Designing a small binder for a uracil-DNA glycosylase-like protein

The target is a protein containing a uracil-DNA glycosylase-like domain, with this sequence: MSLQAEIAACRICADKLAHDPRPVATFSSTARLLIIGQAPGSAVHASGIPWDDPSGDRLREWAGIDKATMYDPARVALVPMGFCYPGKGKSGDLPPRPECAPAWHERVLAELPCDRLTLLVGSYAQAYYLPDTRKQTLAERVREFETFLPVFFPLPHPSWRSTLFMRKNPWFEKDVLPVLKRRIAEAIR

The site centers on a helical stretch carrying W160, R161, T163, L164, F165, R167 and K168, with further patches around S91, S123 and L138. It mixes hydrophobic surface with positive charge.

The starting design is a 92-residue minibinder that meets this site mainly through its third, fourth and fifth helices: MLKEFEKFFKKVLKDNPKKLKKVMKLLKKVGSDPKEVKDRAKFTKEESPVDEEDIEIALEILDNDDYSPEEIILDILGMYYELYIFKKKKNK

Here is the predicted structure of the unmutated complex.
Amino acid sequence: MSLQAEIAACRICADKLAHDPRPVATFSSTARLLIIGQAPGSAVHASGIPWDDPSGDRLREWAGIDKATMYDPARVALVPMGFCYPGKGKSGDLPPRPECAPAWHERVLAELPCDRLTLLVGSYAQAYYLPDTRKQTLAERVREFETFLPVFFPLPHPSWRSTLFMRKNPWFEKDVLPVLKRRIAEAIR
Amino acid sequence: MLKEFEKFFKKVLKDNPKKLKKVMKLLKKVGSDPKEVKDRAKFTKEESPVDEEDIEIALEILDNDDYSPEEIILDILGMYYELYIFKKKKNK
């Protein structure tokens, strides 16, 4: 049974979710760009199409890629911290299920090329993969992105908060995004 | 905290009664549970320091149909808490 089939059949969080689990992750043995986001939202849960929402539109704009590229598993792996929509609290989506990444990420990453670029989109991905940076804010990690290269590239999550982030941090568009686009273009060639 | 939030929104949206109605409806829906507001304030501060302009920007974005207005309102409450409740206590 392939790892993809095992993930698709995952029921680890079945008793914690208000709905049937629907894992959303795509990858292949040739994908040299890995995007680690937070978790599917309700729209992605309904469609099964990762990043097919306004956040995805913004991420593609930052990255300089189109949908055809993002959804080509031979070039781009989409592997969130939580593969399933975690459900909705009073005021928004719940955090990614904490069980998910420890259960799956090591095995998924083992199938990917070692010489890959990994985008850490948002604080959950960064907390998991950059634990030594727990005293830094997200803005501090993103400003110092070069210290994490060539392996990791930290980014703010492209939610409504990213509009706020970009207005507060004009260096992001000026200094960070050009390097991001170049590194991504190199990774997916 | 609810009465203080209501007073704040009535002040800052005095000249925009349509948005004020929307915000007051959202505030009742979201509520003002102190733990939830404090947790959101901590999350927001861990991303970047909060300043007064942040609330104005968030209120502008609230009209964008692409985002959850309930999430934005809770984030605004967290920003208010950090700026005007927590910092006030800390400075004393």
């Amino acid at each position: 049974m392939s790892l993809q089939a095992e993930i698709a059949a995952c029921r680890i969080c079945a008793d914690k979710l208000a709905h049937d689990p629907r894992p959303v992750a795509t990858f292949s043995s040739t994908a040299r760009l890995l995007i680690i986001g937070q978790a599917p939202g309700s729209a992605v849960h309904a469609s099964g199409i990762p990043w097919d929402d306004p956040s995805g539109d913004r991420l593609r704009e930052w990255a300089g890629i189109d949908k055809a590229t993002m959804y080509d598993p031979a070039r781009v792996a989409l592997v969130p911290m939580g593969f399933c929509y975690p459900g909705k609290g009073k005021s928004g989506d719940l955090p990614p299920r904490p069980e998910c990444a420890p259960a799956w990420h090591e095995r998924v990453l083992a199938e990917l090329p070692c010489d890959r670029l990994t985008l850490l989109v948002g604080s959950y991905a960064q907390a998991y993969y950059l634990p030594d940076t727990r005293k830094q804010t997200l803005a501090e990690r993103v400003r110092e992105f070069e210290t994490f290269l060539p392996v990791f590239f930290p980014l703010p999550h492209p939610s409504w908060r990213s509009t706020l982030f970009m207005r507060k941090n004009p260096w992001f568009e000026k200094d960070v995004l050009p390097v991001l686009k170049r590194r991504i273009a190199e990774a997916i060639r | 905290m609810l009465k203080e939030f209501e007073k704040f929104f009535k002040k800052v949206l005095k000249d925009n009664p349509k948005k004020l109605k929307k915000v007051m409806k959202l505030l009742k829906k979201v509520g003002s549970d102190p733990k939830e507001v404090k947790d959101r304030a901590k999350f927001t501060k861990e991303e970047s320091p909060v300043d007064e302009e942040d609330i104005e920007i968030a209120l502008e974005i609230l009209d964008n149909d692409d985002y959850s207005p309930e999430e934005i309102i809770l984030d605004i409450l967290g920003m208010y808490y950090e700026l005007y409740i927590f910092k006030k206590k800390k400075n004393k």

Every structure and binding outcome here is a computer prediction, not a measurement. All substitutions are in the binder, and each variant is compared with the parent sequence, meaning the best design up to that point.

Should we worry about what F to E at position 43 does to binding? No, predicted binding stays about the same. In helix 3, a ring resting against the target's R161 becomes a carboxylate that forms a salt bridge with it. Meanwhile the binder's T44 loses its hydrogen bond to R161, and E47 its backbone bond to the target's A139. Gains and losses may cancel, and the parent stays.

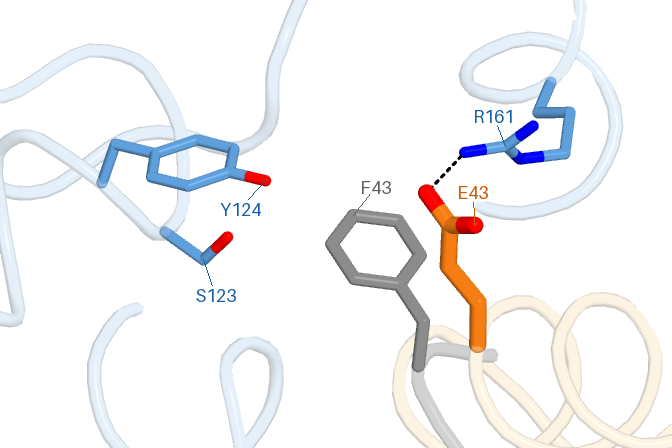
F to E at position 43 beside the target's S123, Y124 and R161, with the old side chain gray, the new one orange and target residues blue. The close-ups each come from a single predicted structure, whose polar contacts are dashed; the discussion ignores those that don't recur across predictions.

Does I to E at position 57 raise affinity? No, predicted affinity falls sharply. This helix 4 isoleucine lies against the target's L164 and R167, and without it the complex cannot be modelled reliably. Glutamate might seem a good partner for arginine, but covering the leucine probably matters more.

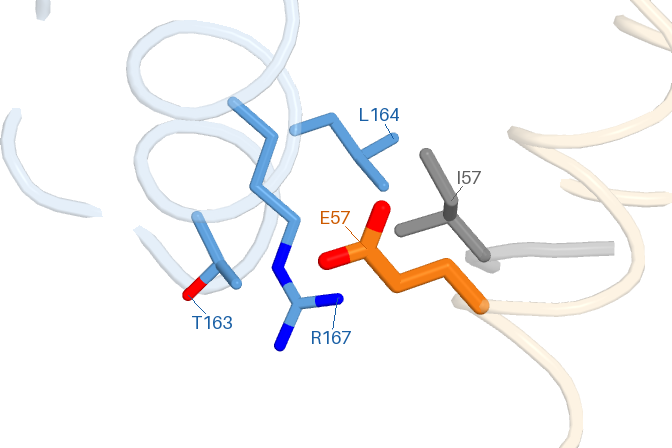
I to E at position 57, with the target's T163, L164 and R167.

Does the variant with I to L at position 61 gain or lose affinity? It is predicted to lose affinity. Both side chains touch the target's W160 and T163 from helix 4, although the binder's T44 again loses its bond to R161. Leucine's different branching may fit less well, but the contacts offer no clear explanation.

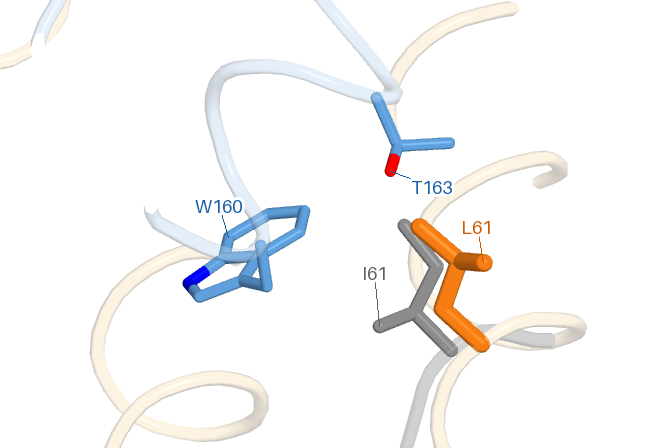
I to L at position 61, with the target's W160 and T163.

Where does I to M at position 61, together with D to F at position 75, stand against the parent? Far behind in predicted binding, with no dependable pose. In the parent, helix 5's D75 touches and hydrogen bonds to the target's W160 and forms a salt bridge with R161. Phenylalanine gives up that polar chemistry and adds bulk, while methionine alters another W160 contact. Either could be responsible.

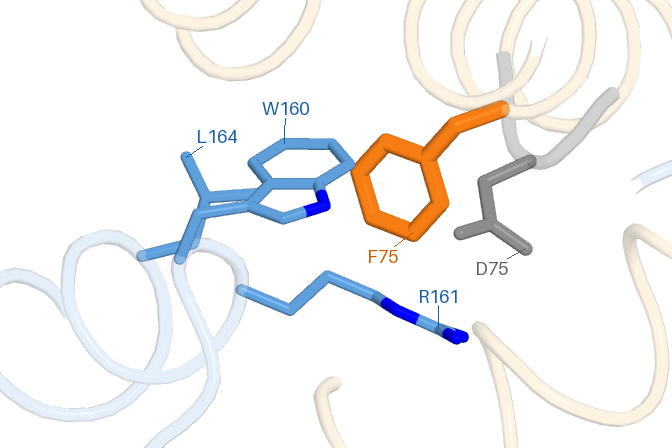
D to F at position 75, with the target's W160, R161 and L164.

Is E to Y at position 70 a cause for concern? Yes, binding is predicted to worsen. E70, in helix 5, sits against the target's loop residue S91. A rigid ring may suit that small polar neighbor poorly, though the variant's placement is too uncertain to tell.

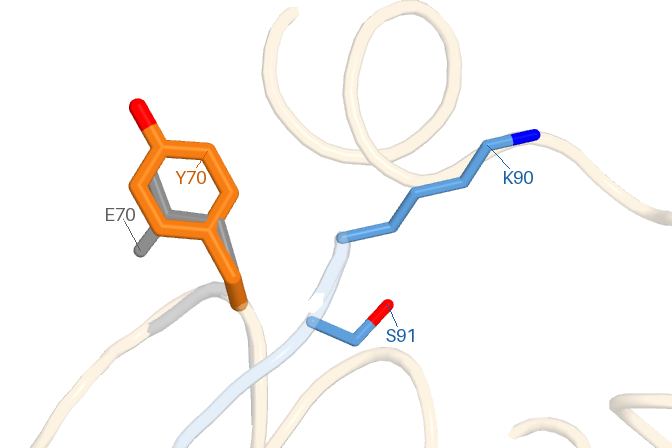
E to Y at position 70, overlaid on the parent's pose, with the target's K90 and S91.

Do E to M at position 47 and D to S at position 51 improve affinity? No, they reduce predicted affinity and leave the pose in doubt. E47, in helix 3, touches the target's L138, bonds backbone to backbone with A139 and forms a salt bridge with R161. D51, in the following loop, only grazes the target's K168. Removing acids opposite a basic surface is a plausible cost, but their effects cannot be separated.

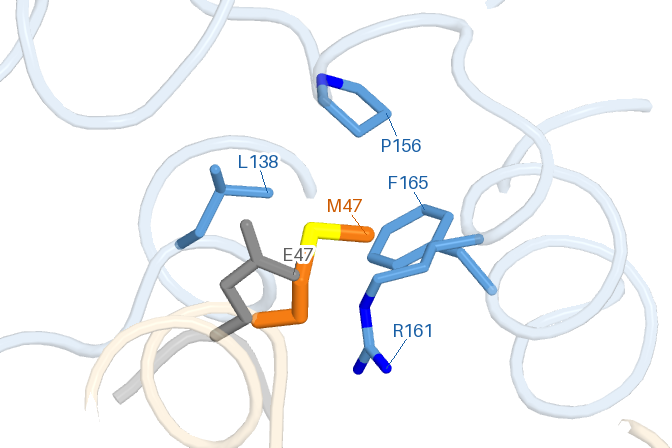
E to M at position 47, with the target's L138, P156, R161 and F165.

Is affinity gained or lost with E to H at position 71 and D to M at position 75? It is lost, by a large predicted margin. E71 has a backbone hydrogen bond to the target's S91, which histidine could in principle keep, while methionine cannot reproduce D75's salt bridge with R161. With no trustworthy pose, it is unclear whether charge, size or something else is at fault.

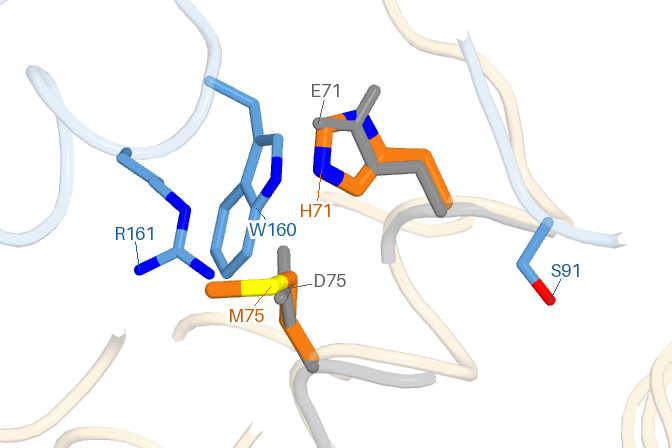
E to H at position 71 and D to M at position 75, overlaid on the parent's pose, with the target's S91, W160 and R161.

How does E to Y at position 70, paired with M to L at position 79, compare with the parent? It falls far behind in predicted binding, and its placement is unresolved. M79, in helix 5, only brushes the target's W160 and L164. The tyrosine alone costs less than this pair does, so the branched leucine seems to add a penalty, perhaps by disturbing the binder's own packing.

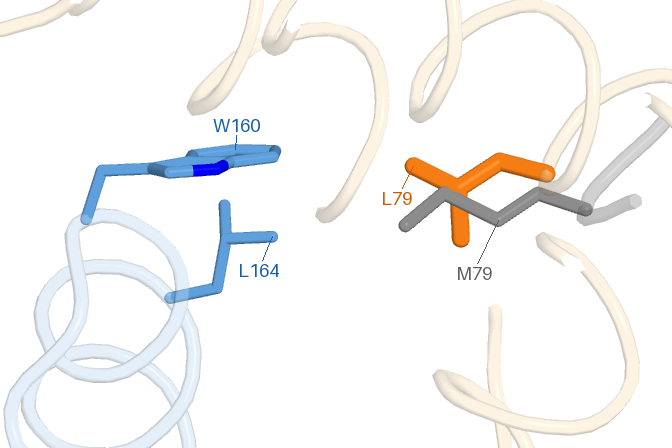
M to L at position 79, with the target's W160 and L164.

Should we be wary of E to D at position 36 with L to E at position 74? Yes, predicted binding weakens, and no convincing pose emerges. Both positions face the target's S91: E36 hydrogen bonds to it from helix 3, and L74 leans on it from helix 5. Aspartate may be too short for that bond, or glutamate may be a poor replacement for a nonpolar contact.

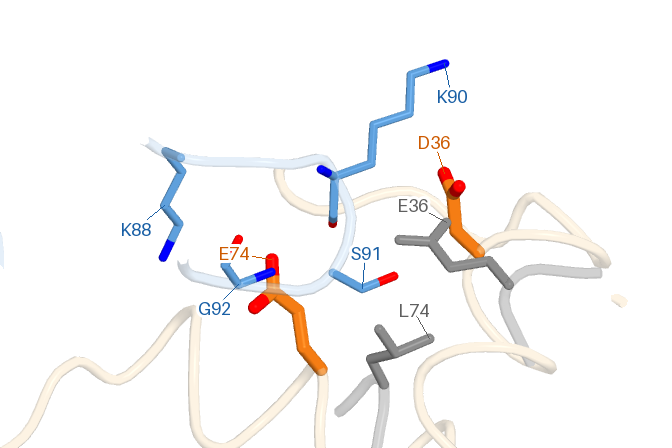
E to D at position 36 and L to E at position 74, with the target's K88, K90, S91 and G92.

Does E to D at position 36 raise affinity when combined with E to L at position 71? No, predicted affinity drops steeply, and the pose is again uncertain. Both original glutamates hydrogen bond to the target's S91, E71 through its backbone. Disturbing the contacts with this loop may be costly, but neither substitution is tested alone.

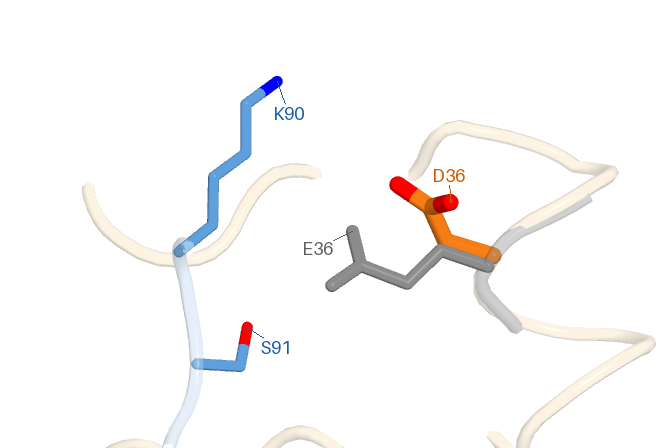
E to D at position 36, overlaid on the parent's pose, with the target's K90 and S91.

Does I to Y at position 61 gain or lose affinity? It makes a large predicted gain. Tyrosine keeps the contact with the target's W160 and turns a simple touch on T163 into a hydrogen bond. A ring tipped with a hydroxyl seems to suit an aromatic and a polar neighbor at once, offering something leucine and methionine lack. The gain comes even though the binder's T44 loses its bond to R161 and E71 approaches the like-charged D93 of the target. This variant becomes the parent sequence.

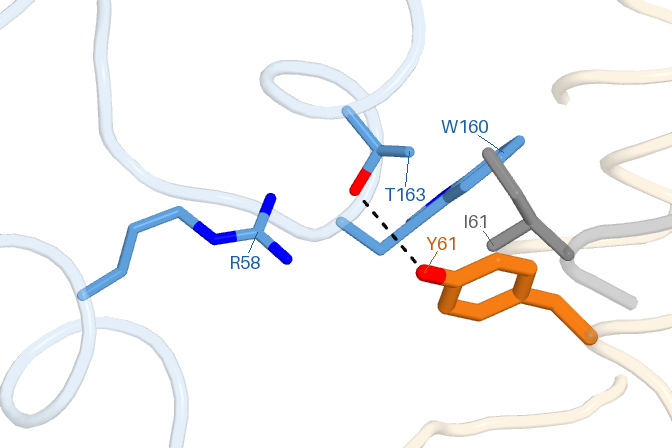
I to Y at position 61, with the target's R58, W160 and T163.

Where does S to D at position 48, with I to V at position 72, stand against this new parent? Ahead in predicted binding. The loop serine touches the target's F165; aspartate keeps that contact, reaches A139, forms a salt bridge with K168 and hydrogen bonds to N169. Valine, like isoleucine, rests on the target's W160. Elsewhere, the binder's F43 shifts from R161 to S123, E47 gains hydrogen bonds to S123 and the L138 backbone, and D75 loses its hydrogen bond to W160. The aspartate's contacts are an appealing explanation, but the credit belongs to the pair, and both are carried forward.

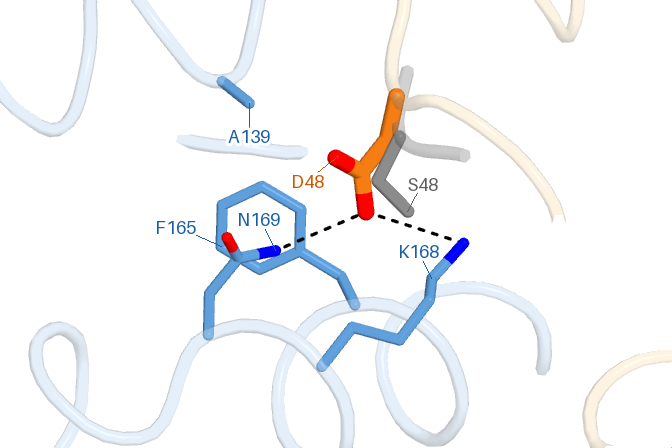
S to D at position 48, with the target's A139, F165, K168 and N169.

Need we worry about K to Y at position 45 with E to Q at position 53? Yes, binding is predicted to be much worse. Position 45 only skims the target's T137 with either side chain. In helix 4, glutamine still touches the target's R167 but lacks glutamate's salt bridge. That loss is the likelier cause, and a new bridge from the binder's E71 to the target's K88 does not rescue the variant.

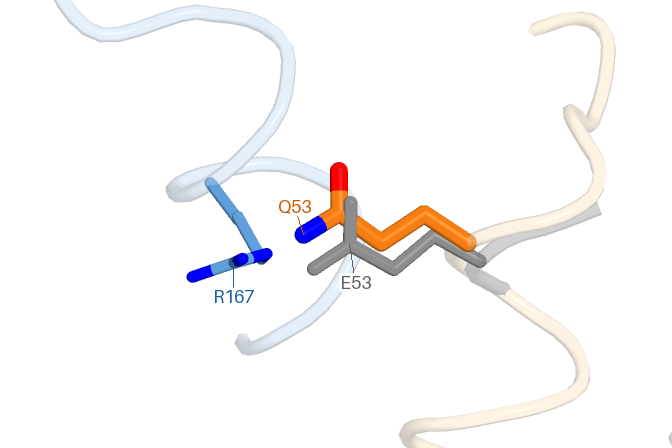
E to Q at position 53, with the target's R167.

Do R to K at position 40 and D to L at position 75 increase affinity? No, the predicted loss is large, and no reliable pose remains. R40, in helix 3, has only a glancing contact with the target's S91, and lysine preserves its charge. Leucine removes the salt bridge to R161 and puts a larger side chain beside W160. That looks more disruptive, though the pairing leaves it unproven.

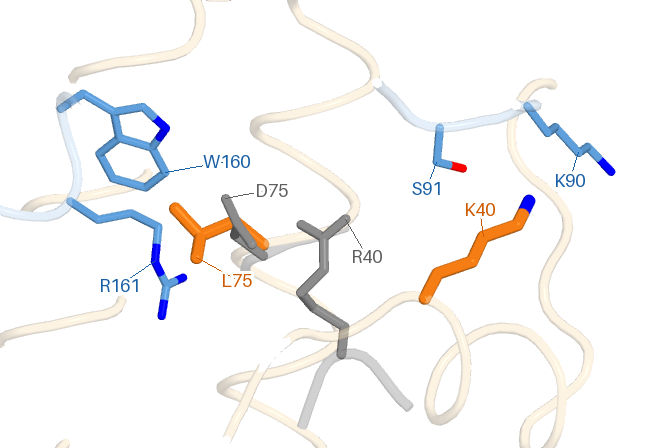
R to K at position 40 and D to L at position 75, overlaid on the parent's pose, with the target's K90, S91, W160 and R161.

Is affinity gained or lost with R to M at position 40 and E to Q at position 53? Predicted affinity is much lower. Methionine makes no lasting contact with the target, and glutamine hardly reaches R167. The binder's E36 gains bonds to the backbone of K90 and S91, but F43 leaves S123 and D54 leaves L164. Both variants carrying Q53 do badly, which suggests, without isolating it, that the charge here matters.

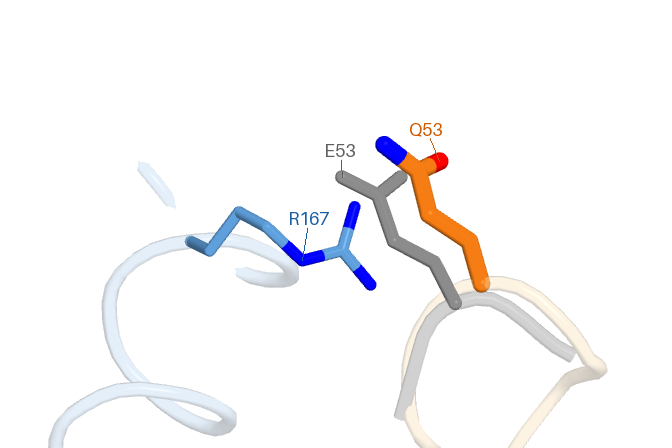
E to Q at position 53, with the target's R167.

How does D to M at position 54, with V to A at position 72, compare with the parent? It is predicted to bind far less well. From helix 4, D54 contacts the target's L164 and forms salt bridges with R167 and K168, whereas methionine only brushes L164 and K168. Alanine still touches W160. The binder's D51 also switches its salt bridge from R167 to K168. Losing a well-placed acid probably hurts, though the smaller alanine may contribute.

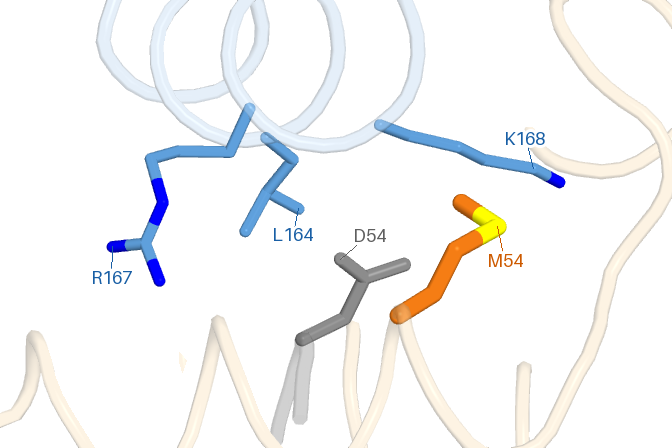
D to M at position 54, with the target's L164, R167 and K168.

Should T to I at position 44 with D to A at position 75 worry us? No, predicted binding improves, and this variant becomes the parent. T44, in helix 3, has regained its hydrogen bond to the target's R161 in the preceding parent, but isoleucine scarcely touches that residue. Alanine keeps the W160 contact and gives up the salt bridge to R161. These losses do not explain the gain. They do show that D75 is dispensable in this setting, and hint that bulk may be the trouble with phenylalanine, methionine and leucine, although each comes with a second substitution.

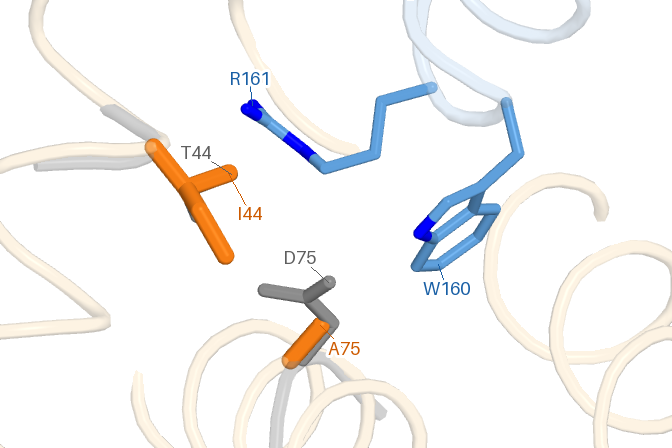
T to I at position 44 and D to A at position 75, with the target's W160 and R161.

That variant is the best overall, with a confidently modelled interface and far better predicted binding than the start. It carries I44, D48, Y61, V72 and A75: MLKEFEKFFKKVLKDNPKKLKKVMKLLKKVGSDPKEVKDRAKFIKEEDPVDEEDIEIALEYLDNDDYSPEEVILAILGMYYELYIFKKKKNK

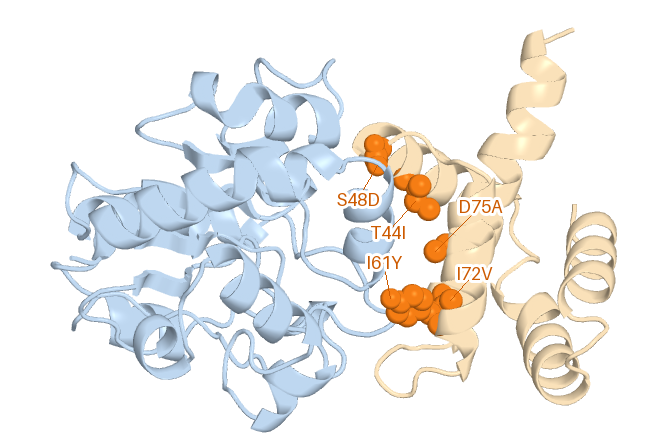
The final complex, with the target pale blue, the binder pale orange and the side chains that differ from the start as orange spheres.

The predictions favor a binder that surrounds the target's W160 with well-fitted side chains, here A58, Y61, Y67, V72 and A75. The clearest single gain is tyrosine at position 61, which also hydrogen bonds to the target's T163. Position 57 appears to need a hydrophobic side chain over L164, and position 75 seems best kept small.

Around that center, the predictions favor acids facing the target's basic residues: E47 at R161, D48 at K168, E53 at R167, and D54 at both R167 and K168. The binder's E36, E70, E71 and L74 meet the target's S91 loop and are best left as they are, though most of this evidence comes from paired substitutions.

The changes to avoid are a charge at position 57, leucine at 61, tyrosine at 70 and, less certainly, bulk at 75 or neutral residues at 47, 53 and 54. Salt bridges alone are a poor guide, since adding one at position 43 brings no predicted benefit and the best design does without the one at 75.